# Reading the interface of a minibinder against YbeY

The target, bacterial endoribonuclease YbeY: MEIQVRNKCKSNILTTHRLKKIATNVIRLVLEEKGRTSAEVSVVFVDEPEMRMLNKNYRGKDKATDVLAFPMNEGRFAALNPDLLGDIVVCVPAARKQAEEKDQSLERELSVLLIHGLLHLLGYDHQHEKEERKMRELESEYLALVGEELSIY

The starting binder, 67 residues long: RNFFYLYILKKKFEKLTKNFSEEEAAKGYQLILQGKSEEEWKKELSPDIAKAMKKAYEEFDEFLKNQ

A model of the two together, with the target as the first chain:
């Protein structure tokens, strides 16, 4: 299992050490629960300008969003390295705003976004109602696991 | 190996190799995944695929510098 985390945020909302600890522990717990112990994942924490650029260039939407997933297991050659899952990109200022709106800790909101991105890397989708319901069920289950194991409320 | 934004390198390589056979492009892509050097590309690939890989890495490096 390889989990690489980079903090590219210029804001001081959370320390690099704390962001790395949250991302590594959340991703590890979910991958272990899924039996994906050989998976390779990158997590990048960004500010709104970089998120907006990524969303525009790779999703066609000229706005910042809270999380993006870049799955390696799609398109040509998807089967060549099934353990190389891809990138999860999290906008920390957007997560902070959403945490405040929900009256939740920032760490809990980051965990929600990391789980959501990871499920996309694992091939879950929410384009259709049935798939959306399944994905929400899994997100709720993994958020409960994370809250219990990591004391994130 | 650096895993950050590897999807972006993949997309640049796919664009530059869209006119090559699937077999030729797949061999080049495997060398990217294995982190092989330019010297190894030249040994394993046709000159045209090796040139496309070099261009993909140059465009990827430019992307990383602008972040």
């Amino acid at each position: 299992m390889e989990i690489q985390v980079r903090n590219k945020c210029k804001s001081n909302i959370l320390t690099t050490h704390r962001l790395k600890k949250i991302a590594t522990n959340v991703i590890r717990l979910v991958l272990e629960e899924k039996g994906r112990t050989s998976a390779e994942v990158s997590v990048v924490f960004v500010d709104e300008p970089e998120m907006r650029m990524l969303n525009k260039n790779y999703r066609g939407k000229d706005k910042a969003t809270d999380v993006l997933a870049f799955p390696m297991n799609e398109g040509r050659f998807a089967a060549l390295n099934p353990d190389l899952l891809g990138d999860i990109v999290v906008c920390v200022p957007a997560a902070r705003k959403q945490a405040e709106e929900k009256d939740q800790s920032l760490e809990r909101e980051l965990s929600v976004l990391l789980i959501h991105g990871l499920l996309h890397l694992l091939g879950y989708d929410h384009q259709h109602e049935k798939e959306e319901r399944k994905m929400r069920e899994l997100e709720s289950e993994y958020l409960a696991l994370v809250g219990e194991e990591l004391s994130i409320y | 190996r650096n895993f950050f934004y590897l999807y972006i390198l993949k997309k640049k390589f796919e664009k530059l190799t869209k006119n090559f056979s699937e077999e030729e492009a797949a061999k080049g892509y495997q060398l990217i995944l294995q982190g092989k050097s330019e010297e190894e590309w030249k040994k394993e690939l046709s000159p045209d695929i090796a040139k496309a890989m070099k261009k993909a890495y140059e465009e990827f490096d430019e992307f990383l510098k602008n972040q």

The binder's opening loop lies across YbeY's strands, near Gln4 and Val44. Its helices meet a target helix bearing Glu50, Leu54 and Tyr58, and a target loop bearing Met72, Glu74 and Phe77. All structures and outcomes here are computed rather than measured, with each effect judged by comparing how modelled interfaces score.

## 1. Asparagine in place of Arg1, threonine in place of Ile8

Predicted binding is much weaker than for the starting design, which remains the running best. Asn1 loses Arg1's backbone hydrogen bond to target Gln4. Thr8 still rests against target Tyr58 and adds a hydrogen bond to it, so a new polar contact does not guarantee a gain.

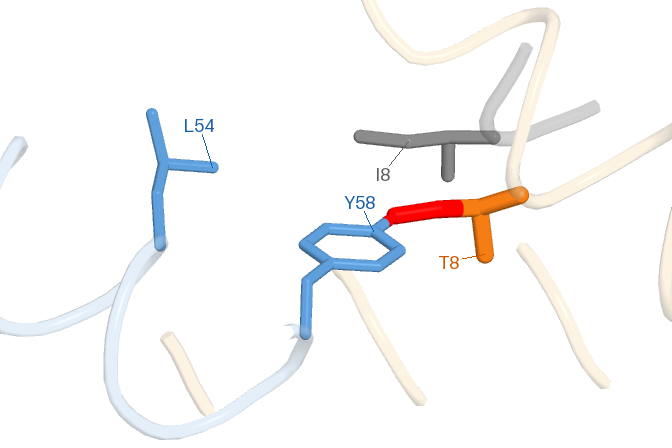
Threonine in place of Ile8 near target Leu54 and Tyr58, with the old side chain gray, the new orange and target residues blue. Throughout, dashed lines are the polar contacts of just the one model drawn; the discussion ignores those that don't recur across predictions.

## 2. Lysine in place of Tyr7, methionine in place of Tyr29

Predicted affinity decreases sharply. Lys7 forms a salt bridge with target Glu74 but gives up tyrosine's packing against Phe70 and Pro71. Met29 loses target Met72, and the binder shifts. The broad aromatic rings may seat it better than flexible chains do.

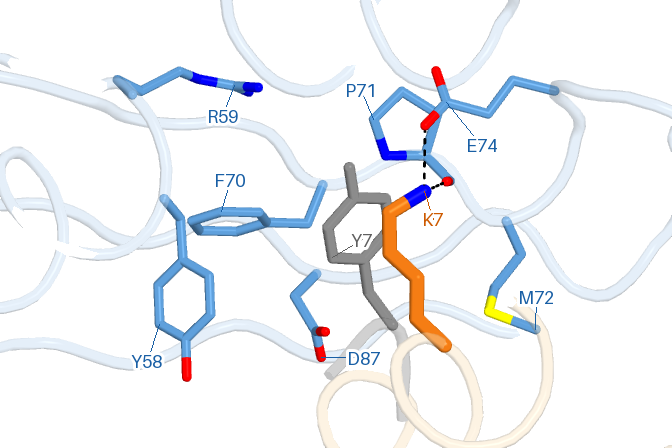
Lysine in place of Tyr7, beside target Phe70, Pro71 and Glu74.

## 3. Proline in place of Ile8, aspartate in place of Glu22

This mutant is inferior by the score. Pro8 keeps the contact with target Tyr58, and Asp22 turns a glancing contact with target Arg76 into a salt bridge. Proline lacks a backbone amide hydrogen, so strain in the binder's first helix may outweigh that bridge.

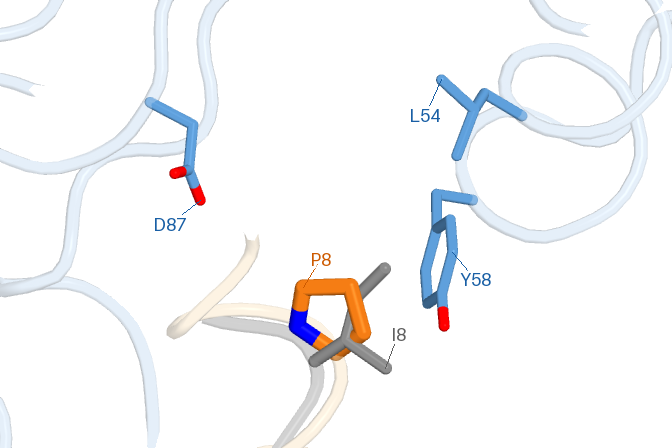
Proline in place of Ile8, near target Leu54 and Tyr58.

## 4. Leucine in place of Arg1, valine in place of Tyr5

The pair is predicted to be very harmful. Tyr5 lies against target Val44 and Leu54 and hydrogen-bonds to Glu50 and Asp87, whereas the short Val5 holds no lasting contact. Leu1 loses the backbone bond to target Gln4, and the binder moves, plausibly for want of an anchor.

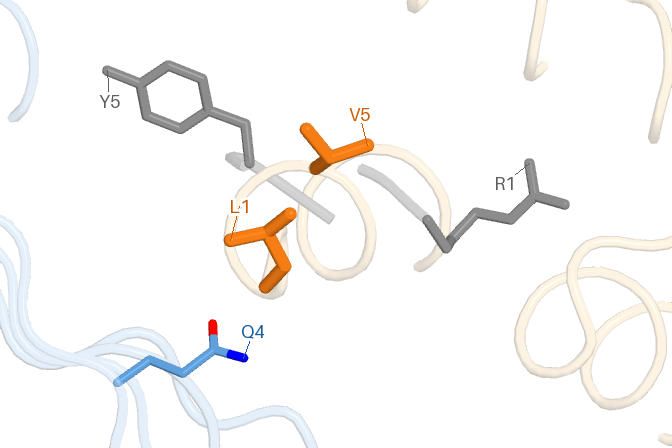
Valine in place of Tyr5 and leucine in place of Arg1, with target Gln4 and the old binder superimposed on the new pose.

## 5. Methionine in place of Phe3, leucine in place of Glu22

Predicted binding is stronger, and this mutant becomes the running best. Met3 keeps phenylalanine's contacts with target Glu2, Gln4 and Glu40, adding a backbone hydrogen bond to Gln4. Leu22 settles against target Arg76 and Phe77, which glutamate only grazes, and probably suits that ring better. Either edit could explain the gain.

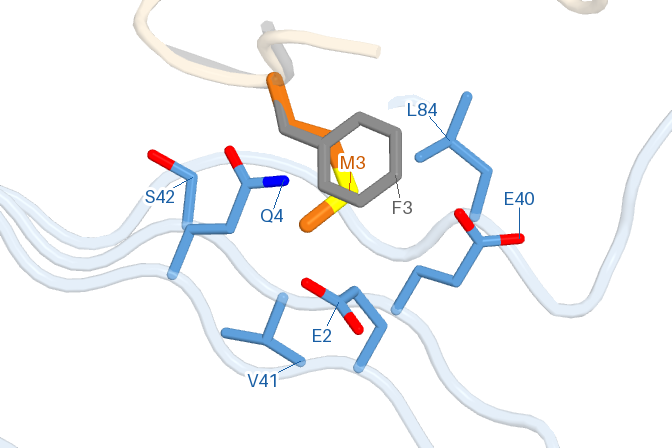
Methionine in place of Phe3, beside target Glu2, Gln4 and Glu40.

## 6. Leucine in place of Phe4, asparagine in place of Tyr5

Predicted binding is reduced relative to the new running best. Leu4 leaves phenylalanine's patch around target Arg6 and Val44 for Phe70 and Asp87. Asn5, like valine earlier, finds no stable partner, suggesting that this position needs tyrosine's reach.

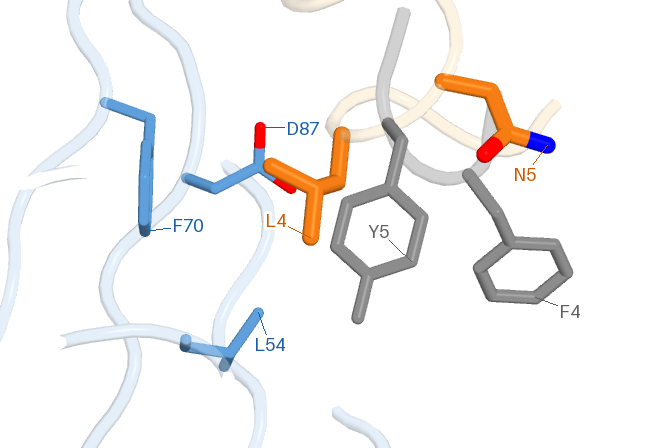
Leucine in place of Phe4 and asparagine in place of Tyr5, with target Phe70 and Asp87 and the old binder superimposed on the new pose.

## 7. Glutamine in place of Glu14, proline in place of Ala26

The result is far inferior by the score. Glu14 hydrogen-bonds to the backbone of target Arg76 and leans on Phe77, while Gln14 only brushes both. Pro26 gains packing with target Phe77 but may distort the binder's second helix, where Leu22 loses that ring.

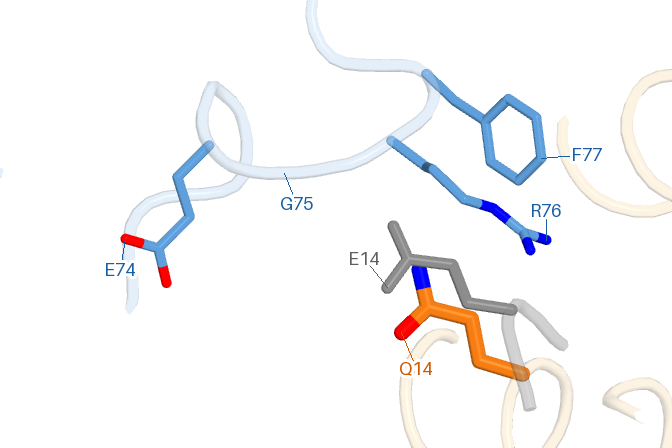
Glutamine in place of Glu14, beside target Arg76 and Phe77.

## 8. Arginine in place of Ile8, tyrosine in place of Gln67

Predicted affinity decreases greatly. Arg8 adds a hydrogen bond to target Tyr58, and Tyr67 engages target Arg6, Lys8, Glu50 and Leu54, where glutamine sits loosely. However, binder Met3 loses target Glu2 and Gln4, so these gains may come at the opening loop's expense.

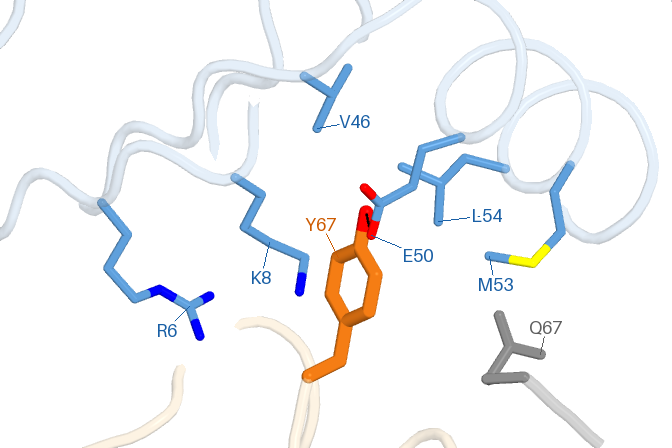
Tyrosine in place of Gln67 near target Lys8, Glu50 and Leu54, with the old binder superimposed on the new pose.

## 9. Leucine in place of Tyr7, methionine in place of Gln67

Predicted binding is weaker. Leu7 retains nonpolar contacts with target Phe70, Pro71 and Met72 but loses the hydrogen bond to Glu74. Met67 reaches target Leu54. Hydrogen bonds from the binder's opening loop to target Gln4 and Glu50 also disappear, and extra packing apparently cannot compensate.

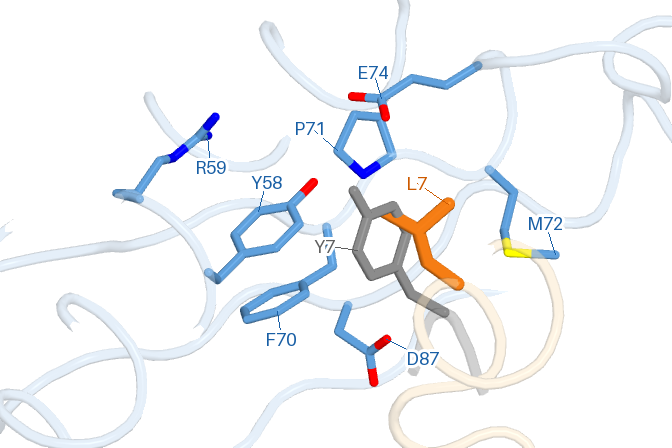
Leucine in place of Tyr7, among target Phe70, Pro71, Met72 and Glu74.

## 10. Arginine in place of both Asp61 and Gln67

Predicted binding is essentially unchanged, and neither edit is kept. Binder position 61 stays clear of the target, and position 67 only skims target Lys8, Glu50 and Met53. Charge probably matters little at such loosely engaged positions.

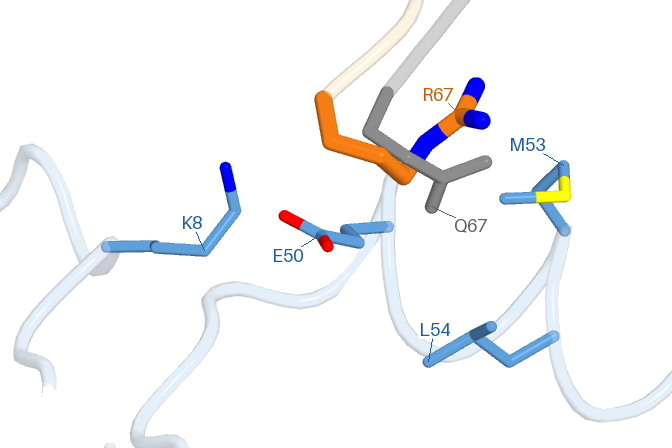
Arginine in place of Gln67, near target Lys8, Glu50 and Met53.

## 11. Methionine in place of Phe4, tyrosine in place of Lys10

These edits are predicted to be harmless, though the running best stays. Met4 holds target Arg6 and Val44 while releasing Gln4 and Val5. Tyr10, like lysine, touches target Met72 and bonds to Glu74's backbone, and it also reaches Phe77. Both edits may be neutral, or they may cancel.

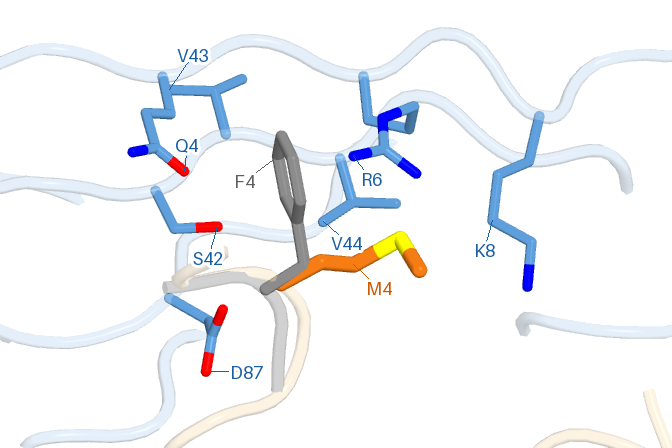
Methionine in place of Phe4, beside target Gln4, Arg6 and Val44.

## 12. Glutamate in place of Phe13, isoleucine in place of Ala25

Predicted binding is greatly reduced. Both original residues rest against target Phe77. The mutant cannot be placed reliably, so its contacts offer no explanation, although a charge and extra bulk beside that ring are plausible causes.

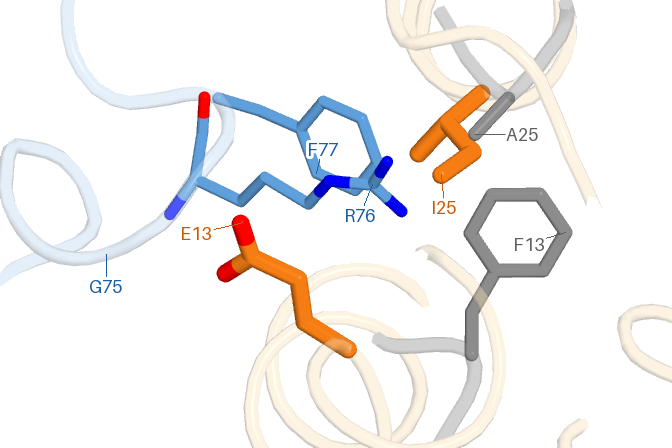
Glutamate in place of Phe13 and isoleucine in place of Ala25, overlaid on the earlier pose near target Phe77.

## 13. Arginine in place of Leu6, histidine in place of Ala26

Here predicted affinity decreases. Binder Arg6 keeps leucine's contacts with target Met72 and Leu84, but brings a possibly costly charge to that nonpolar patch. His26 meets target Phe77 and Leu80 more fully than alanine does, while binder Arg1 and Met3 lose their backbone bonds to target Gln4.

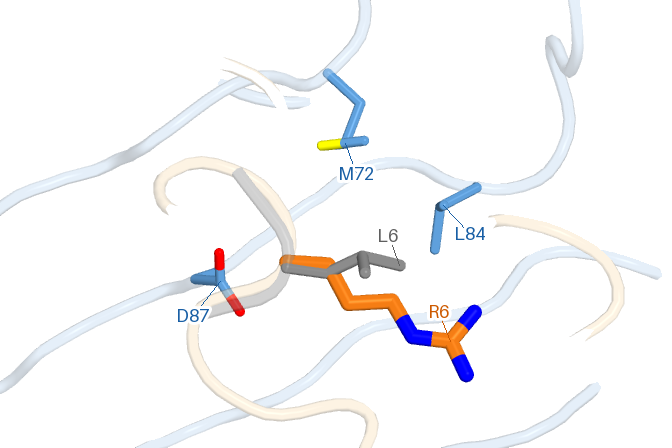
Arginine in place of Leu6, beside target Met72 and Leu84.

## 14. Aspartate in place of Phe20, tyrosine in place of Ala25

Together these are predicted to be very harmful. Asp20 loses Phe20's backbone hydrogen bond to target Arg76. Tyr25 still meets target Phe77, but its bulk may displace the binder, whose Met3 comes away from the target's strands.

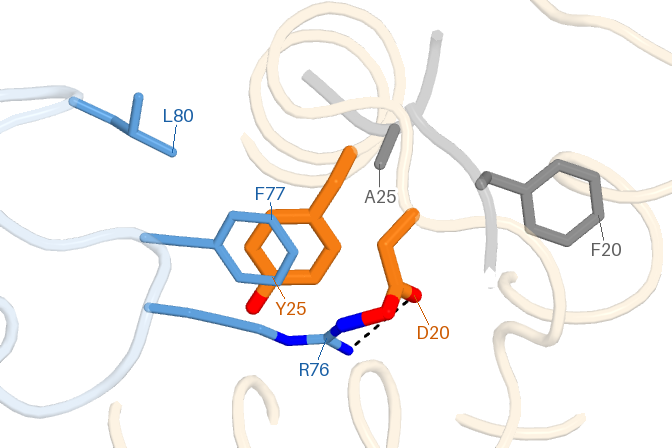
Tyrosine in place of Ala25 and aspartate in place of Phe20, near target Arg76, Phe77 and Leu80.

## 15. Arginine in place of Glu14, valine in place of Ala26

Predicted binding is far weaker, and the modelled arrangement is too uncertain to read. Reversing the charge at binder position 14 could repel target Arg76, and branched Val26 could crowd target Phe77, but both ideas are conjecture.

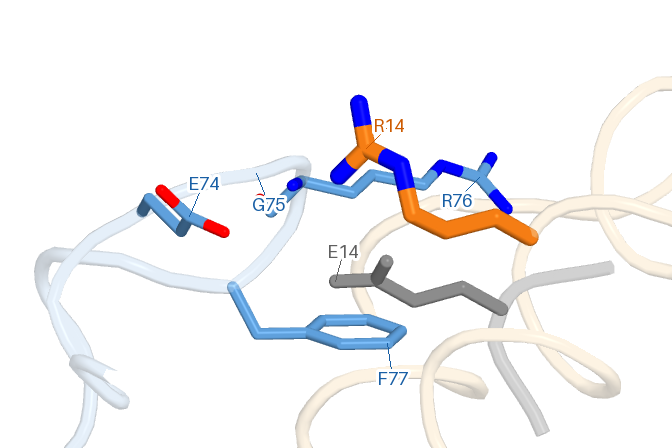
Arginine in place of Glu14, overlaid on the earlier pose near target Arg76 and Phe77.

## 16. Alanine in place of Leu33, serine in place of Gln67

Predicted binding is improved, and both edits are kept. Ala33 largely withdraws from leucine's contact with target Asn81, while Ser67 remains peripheral. Binder Gln30 now hydrogen-bonds to target Asn81, and binder Tyr7 gains a backbone bond to target Asp87. Smaller side chains may let nearby residues settle, though neither edit is tested alone.

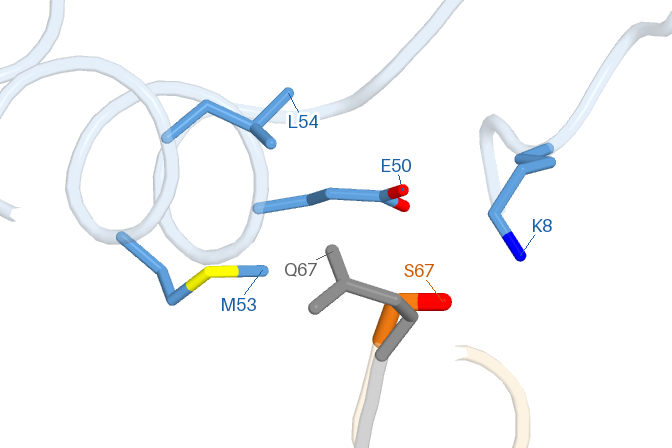
Serine in place of Gln67, near target Lys8, Glu50 and Met53.

## What YbeY wants from a binder

The overall best is mutant 16, which carries Met3, Leu22, Ala33 and Ser67 and has far stronger predicted binding than the start.

Its sequence: RNMFYLYILKKKFEKLTKNFSLEEAAKGYQLIAQGKSEEEWKKELSPDIAKAMKKAYEEFDEFLKNS

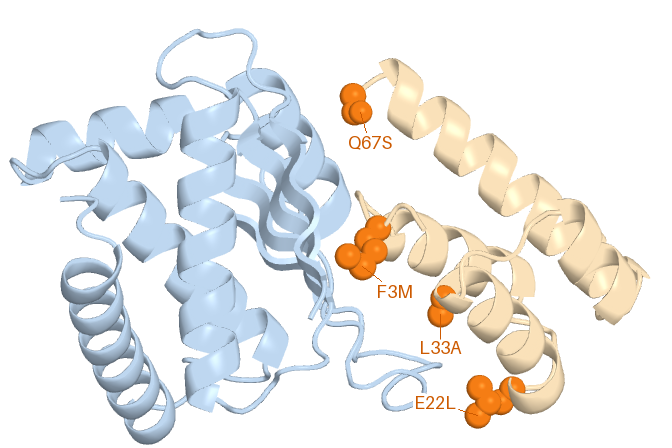
The final complex, with the target pale blue, the binder pale orange and side chains that differ from the start as orange spheres.

Because the edits come in pairs, preferences at single positions are inferences. The predictions favor an opening loop held to target Gln4 by backbone hydrogen bonds, with sizeable nonpolar side chains at binder positions 3 and 4. They favor tyrosine at 5 and 7, combining packing with hydrogen bonds to target Glu50 and Glu74, and aliphatic residues at 6 and 8, facing target Met72 and Tyr58 respectively.

Around target Phe77, they favor a nonpolar cradle of binder Phe13, Leu22 and Tyr29, with small alanines at 25 and 26. Binder Lys10, Glu14 and Phe20 hold the same target loop, and small residues suffice at 33 and 67.

The predictions disfavor proline within the contacting helices, new charges against nonpolar patches, bulk at binder positions 25 and 26, and extra contacts that cost the opening loop its grip.